# Minibinder variants against a Zf-PARP-domain-containing protein

The target is a Zf-PARP-domain-containing protein from Gymnopus androsaceus JB14, or possibly one domain of it.

Target sequence: MPGYCLEYASTSRAKCKGRKPCGGTVIHQGSLRLGCTVEFNGKECFAWRHWGCTTTKVIANMKAQFPDASDVDGFEELRAGDQAKIIQAWKDGRVADEDSVSKSFFKPPSFSNPSLDCQSFEC

Starting minibinder: GSDEDEDERIFREFQDFMDDEWDDVLREAGIDAEEFDENFPENFQRIMPILVRRFKRRRAARG

Here is the predicted structure of the unmutated complex.
């Protein structure tokens, strides 16, 4: 059975296993991270990622195993603010935008054309 | 004991190696990063033998 855990990184050694551009970046000490574990030769191997780069697919998998977010190992040791963020993610099925790892100050596309492409339906 | 400490050191070294080789191993296994998340436990389990072989080979080559 695969395992999941939540913790603050104790060192800055692990690299994120999430999608680019988060993937491959260092998880700095003190960062909230999600670990997925598998057993190999009697030992647990961890694939860490920043909480903020957790995808909807990962959350769906966790919810299937842990309907209540508080059942994930390490949840009880987190700060209350982070616990609330995780509970919110369970409810929403995704990490909130303000909690997501958005690299840099990406502005939205500067297209000022919101607009008005009629399809053949309207003609 | 100290035997268990040595096992933990080797395991930690393996985890560091895994971090360095992750993208390469996924590529060798033909697994997209997006696909990895869809079948995370199975995909992680499937790449472990590749990681272990590369780890052992790297260490043997170094002496």

Nothing here is measured: all structures and effects on binding are computed predictions.

## 1. Asp23→Phe and Val52→Arg

In silico, Asp23→Phe with Val52→Arg should raise affinity greatly. In binder helix 1, Asp23 only grazes target Lys20, whereas Phe23 lies against target Lys17 and Gly23, plausibly covering their nonpolar atoms. In helix 2, Arg52 keeps valine's contact with target Phe40. The binder also shifts, bringing its Trp22 onto target Ala47. Neither mutation can be credited alone, and both are carried forward.

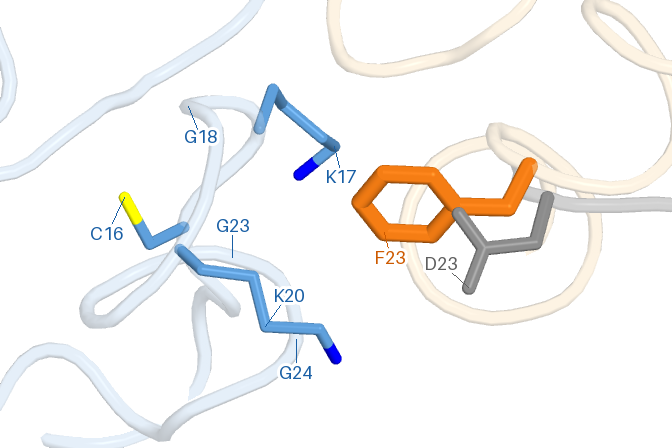
Asp23→Phe, with the old side chain gray, the new one orange and target residues including Lys17, Lys20 and Gly23 blue. Here and below, any dashes link polar atoms that lie close in one sampled model; the discussion ignores those that don't recur across predictions.

## 2. Met18→Ala and Glu34→Asp

The variant with Met18→Ala and Glu34→Asp gives a large predicted affinity loss and is discarded. Beforehand, Met18 in binder helix 1 rests on target Val38, while the binder's loop residue Glu34 brushes target Arg19. Afterwards, no reliable bound arrangement emerges. Losing methionine's hydrophobic bulk is a plausible cause, though both side chains are shortened.

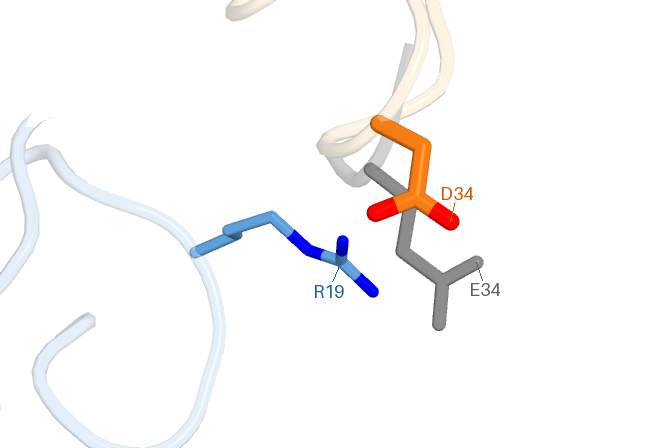
Glu34→Asp near target Arg19, with the variant overlaid on the earlier design's pose.

## 3. Phe40→Ile

Phe40→Ile lowers this binder's predicted affinity, so it is not kept. Phe40, in binder helix 2, sits against target Pro2, Tyr4, Val58 and Asn61. The smaller, branched isoleucine only skims this patch, suggesting that it fills the space less well in this design.

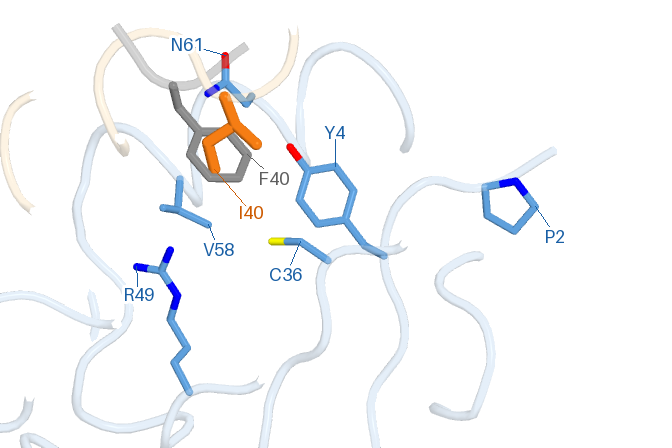
Phe40→Ile among target Pro2, Tyr4, Val58 and Asn61.

## 4. Phe14→Tyr and Phe40→Gln

With Phe14→Tyr and Phe40→Gln, the binder is expected to bind far less tightly, and neither is retained. In helix 1, Tyr14 still meets target Phe40 and Cys45 but trades target Val38 for Lys43. Binder Gln40 makes only glancing contacts where the ring sat. Added polarity may be costly at either site.

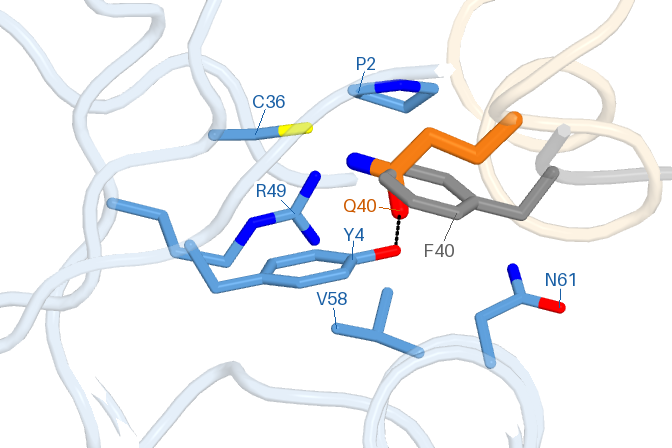
Phe40→Gln among target Tyr4, Cys36, Val58 and Asn61.

## 5. Asp19→Gln and Phe40→Ile

The variant with Asp19→Gln and Phe40→Ile is dropped, as it is predicted to bind worse. In binder helix 1, Gln19 preserves the hydrogen bond to the backbone of target Lys15, but the salt bridge to target Lys17 becomes a hydrogen bond. Binder Ile40 settles on target Tyr4 and Cys36. Since Phe40→Ile is already unfavorable alone, the cost of the lost charge is unclear.

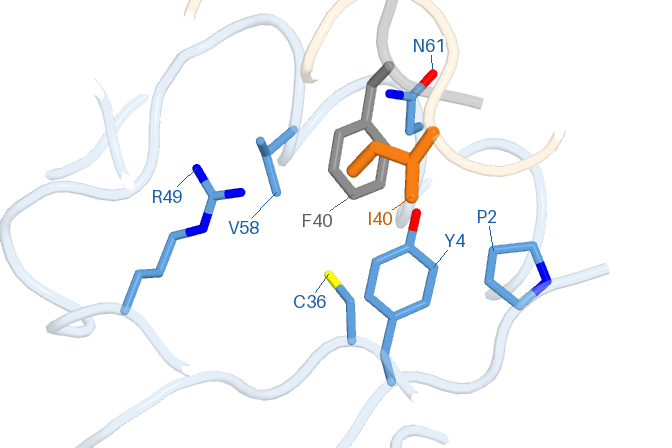
Phe40→Ile beside target Tyr4, Cys36 and their neighbors.

## 6. Phe23→Asp and Glu35→Ala

With Phe23→Asp and Glu35→Ala, predicted binding weakens sharply, and both are rejected. The binder can no longer be placed with confidence. Its loop residue Glu35 has no lasting target contact to lose, so removing the ring from target Lys17 and Gly23 is the likelier cause.

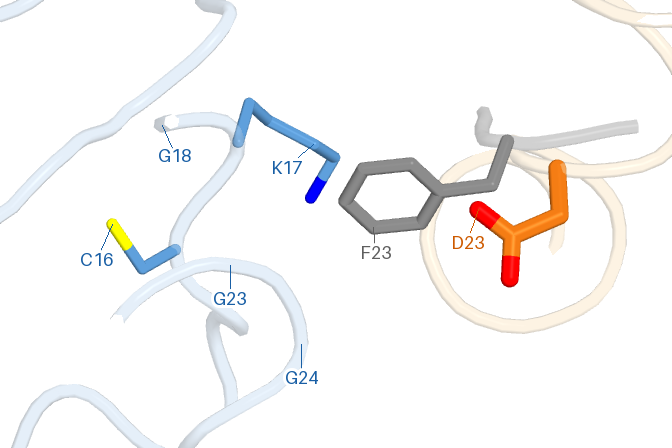
Phe23→Asp beside target Lys17 and Gly23.

## 7. Phe11→Leu and Phe14→Met

In silico, Phe11→Leu with Phe14→Met should raise affinity. In binder helix 1, position 11 moves from target Cys45 to Lys43. Met14 gives up target Val38, keeps target Phe40 and Cys45, and adds Asn41 and Lys43. Binder Phe17 and Met18 now reach target Phe40, and binder Phe55 reaches target Asn41. Replacing two rigid rings may let this face fit more closely. Both mutations join the best design so far.

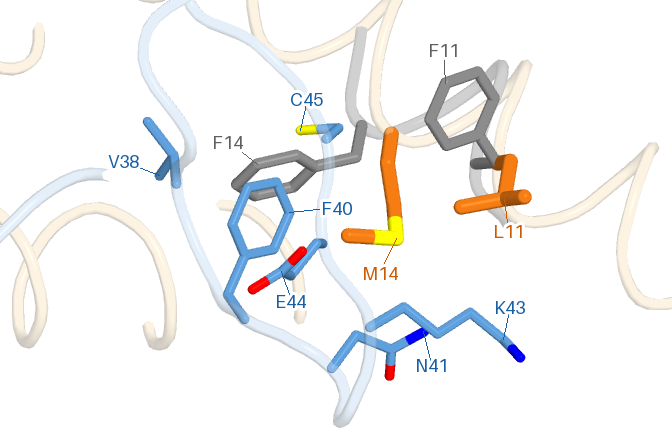
Phe11→Leu and Phe14→Met near target Phe40, Asn41, Lys43 and Cys45.

## 8. Asp19→Leu

The Asp19→Leu variant shows a large predicted affinity loss and is set aside. Binder Asp19 touches target Ala14, hydrogen-bonds to the Lys15 backbone and pairs with Lys17. Leucine's side chain can form neither polar interaction, which probably explains why no dependable complex is found.

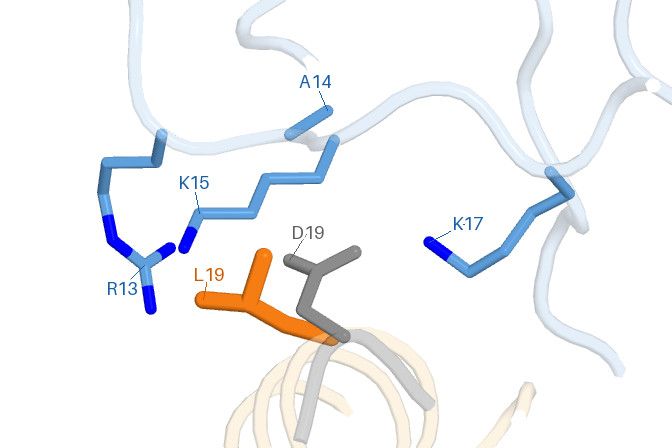
Asp19→Leu beside target Ala14, Lys15 and Lys17.

## 9. Asp7→Glu

Asp7→Glu leaves this binder's predicted affinity about the same, so Asp7 stays. Either acid at this helix 1 position forms a salt bridge with target Lys43, whose flexible side chain presumably accommodates both lengths.

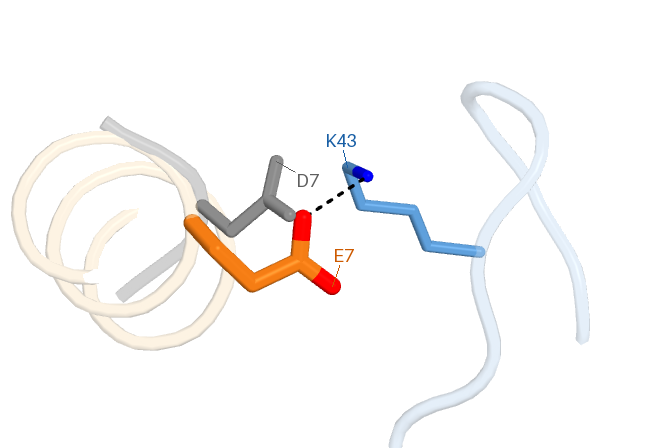
Asp7→Glu beside target Lys43.

## 10. Phe23→Leu

With Phe23→Leu, the binder is expected to bind much less tightly, and Phe23 is retained. Leucine loses the contacts with target Lys17 and Gly23 and finds no stable replacement. A new salt bridge from binder Asp20 to target Lys15 does not compensate. The site appears to need the ring's reach and flat face as well as its hydrophobicity.

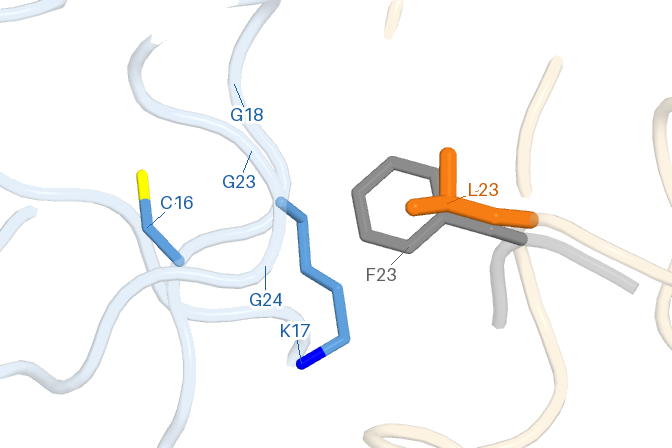
Phe23→Leu beside target Lys17, Gly23 and Gly24.

## 11. Met14→Leu and Phe40→Tyr

The variant with Met14→Leu and Phe40→Tyr is dropped for weaker predicted binding. Binder Leu14 holds target Phe40 and Cys45 but misses Asn41 and Lys43, while binder Tyr40 keeps all of phenylalanine's partners. This points to leucine's shorter reach, although a cost from the tyrosine hydroxyl cannot be excluded.

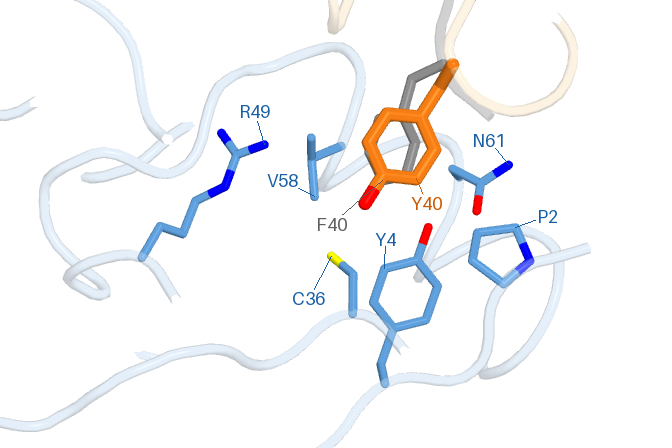
Phe40→Tyr among target Pro2, Tyr4, Val58 and Asn61.

## 12. Phe17→Thr and Leu51→Ala

With Phe17→Thr and Leu51→Ala, modelled binding weakens greatly, and neither is kept. Phe17 in binder helix 1 leans on target Phe40, and Leu51 in helix 2 grazes target Val38. Neither smaller replacement holds a target contact. The binder shifts, and its Asp7 loses the salt bridge to target Lys43, suggesting that the removed bulk helps position the helices.

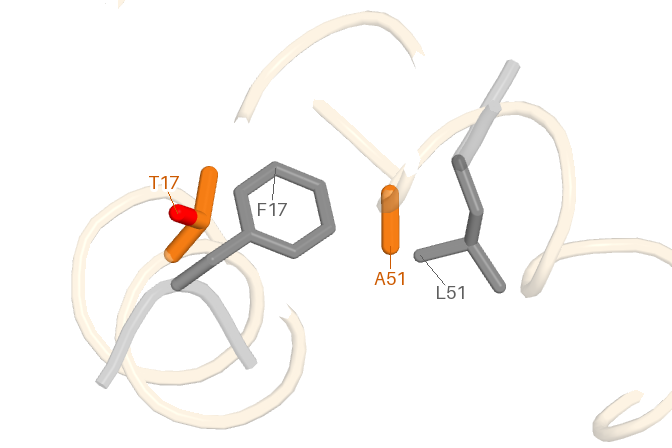
Phe17→Thr and Leu51→Ala, with the old binder overlaid on the new pose and no target residue close enough to draw.

## 13. Met14→Phe and Phe40→Gln

In silico, Met14→Phe with Phe40→Gln should leave affinity roughly unchanged, so the best design so far stands. Binder Phe14 regains target Val38 but loses Asn41 and Lys43. Binder Gln40 replaces ring packing with hydrogen bonds to target Tyr4 and Asn61. These bonds may offset a poorer fit around position 14, but the two effects are not separated.

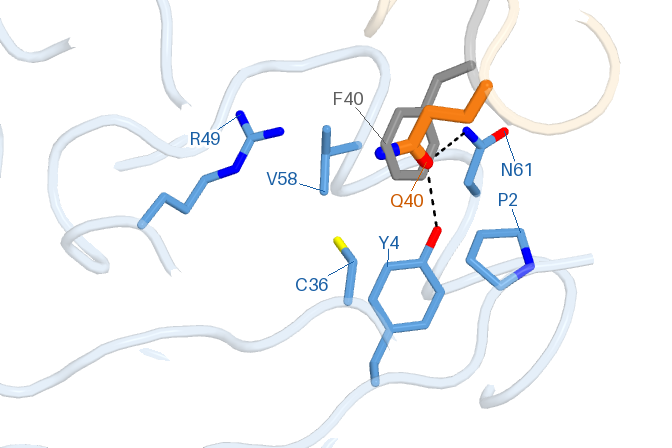
Phe40→Gln beside target Tyr4, Asn61 and their neighbors.

## 14. Met14→Trp and Asp37→His

The variant with Met14→Trp and Asp37→His gives a large predicted affinity loss and is discarded. In the binder's loop, Asp37 pairs with target Arg49, hydrogen-bonds to Thr55 and touches Val58. The variant has no trustworthy bound structure. Histidine lacks the negative charge and tryptophan may crowd methionine's site, so either could be responsible.

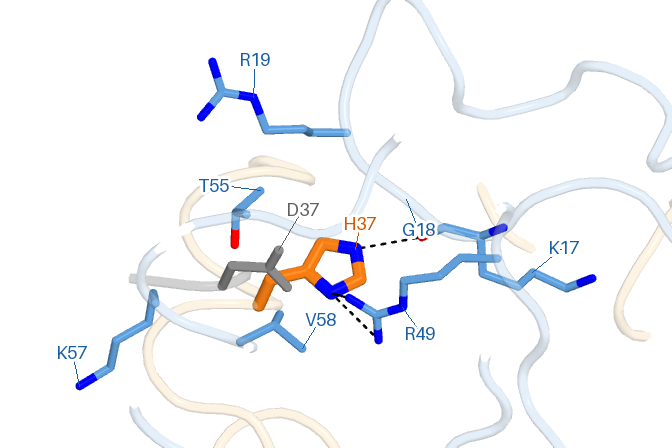
Asp37→His near target Arg49, Thr55 and Val58.

## 15. Phe55→Leu

Phe55→Leu lowers this binder's computed affinity and is not adopted. Phe55, in binder helix 2, spans target Phe40 and Asn41, while leucine reaches only the former. Binder Met14 also loses target Asn41, so the larger ring may support the surrounding packing.

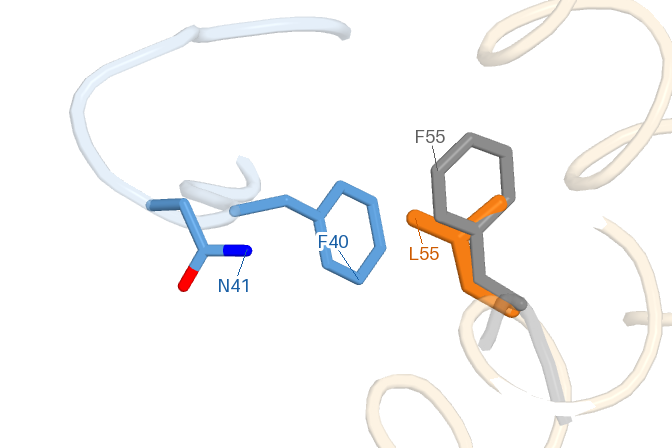
Phe55→Leu beside target Phe40 and Asn41.

## 16. Phe40→Ile

With Phe40→Ile, the binder is now expected to bind more tightly, and the mutation is carried forward. Binder Ile40 gives up target Tyr4 but sits against Pro2, Val58 and Asn61, in contrast to its light contacts in variant 3. The two backgrounds differ only at binder positions 11 and 14, so Leu11 and Met14 may seat the binder in a way that suits the smaller side chain.

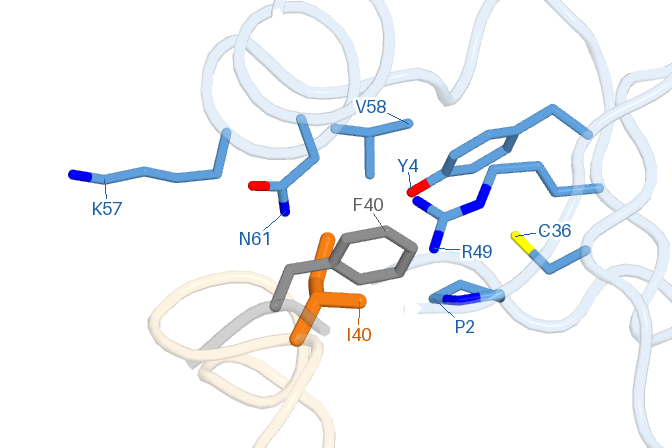
Phe40→Ile among target Pro2, Val58 and Asn61.

## 17. Glu38→Lys and Pro41→Lys

The variant with Glu38→Lys and Pro41→Lys brings no clear predicted gain or loss and is not kept. In the binder's loop, Glu38 rests on target Lys57, which Lys38 only brushes. In helix 2, Lys41 touches target Met1 as proline does. The contacts do not explain why a like charge near Lys57 is tolerated.

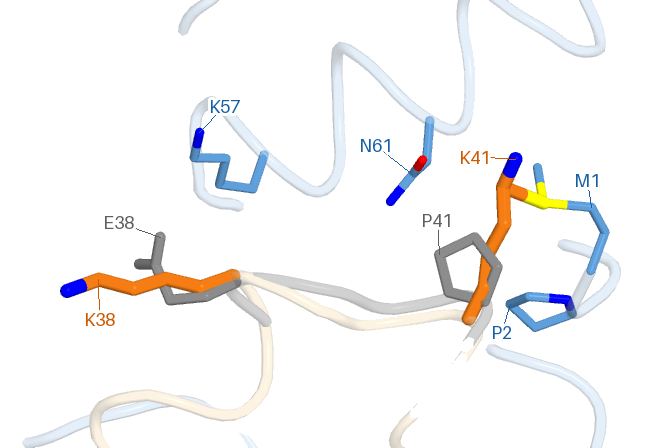
Glu38→Lys and Pro41→Lys near target Met1 and Lys57.

## Final design

The best design overall carries Phe11→Leu, Phe14→Met, Asp23→Phe, Phe40→Ile and Val52→Arg. It is predicted to bind far better than the starting design, with a confidently modelled interface.

Final sequence: GSDEDEDERILREMQDFMDDEWFDVLREAGIDAEEFDENIPENFQRIMPILRRRFKRRRAARG

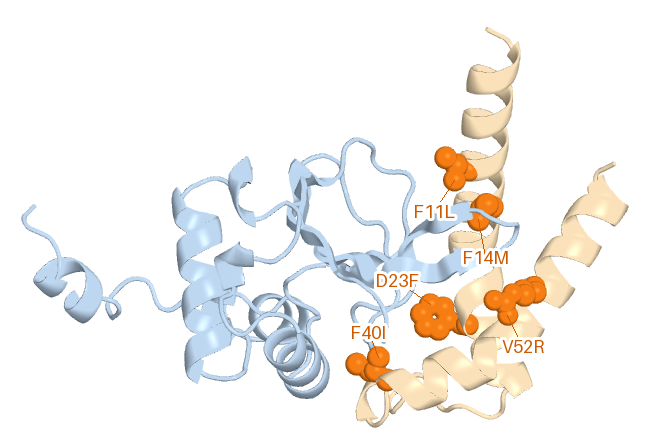
The final complex, with the target pale blue, the binder pale orange and side chains that differ from the start as orange spheres.

## What this target wants from a binder

Around target Lys15, Lys17 and Gly23, the predictions favor aspartate at binder position 19 and an aromatic ring at 23. Leucine at either position brings a large predicted loss.

Against target Val38, Phe40, Asn41, Lys43 and Cys45, they favor a hydrophobic binder face: Leu11 with flexible Met14, the Phe55 ring and probably bulky Phe17 and Met18. Either acid at binder position 7 can pair with target Lys43. Binder Asp37, facing target Arg49, also looks worth keeping, although positions 17, 18 and 37 are changed only alongside other mutations.

At binder position 40, the preference depends on context: phenylalanine is favored alongside Phe11 and Phe14, and isoleucine alongside Leu11 and Met14. Binder positions 38 and 41 appear tolerant. Overall, the predictions argue against removing the binder's acids at 19 and 37, replacing its rings at 23 and 55, or trimming its hydrophobic face to small side chains.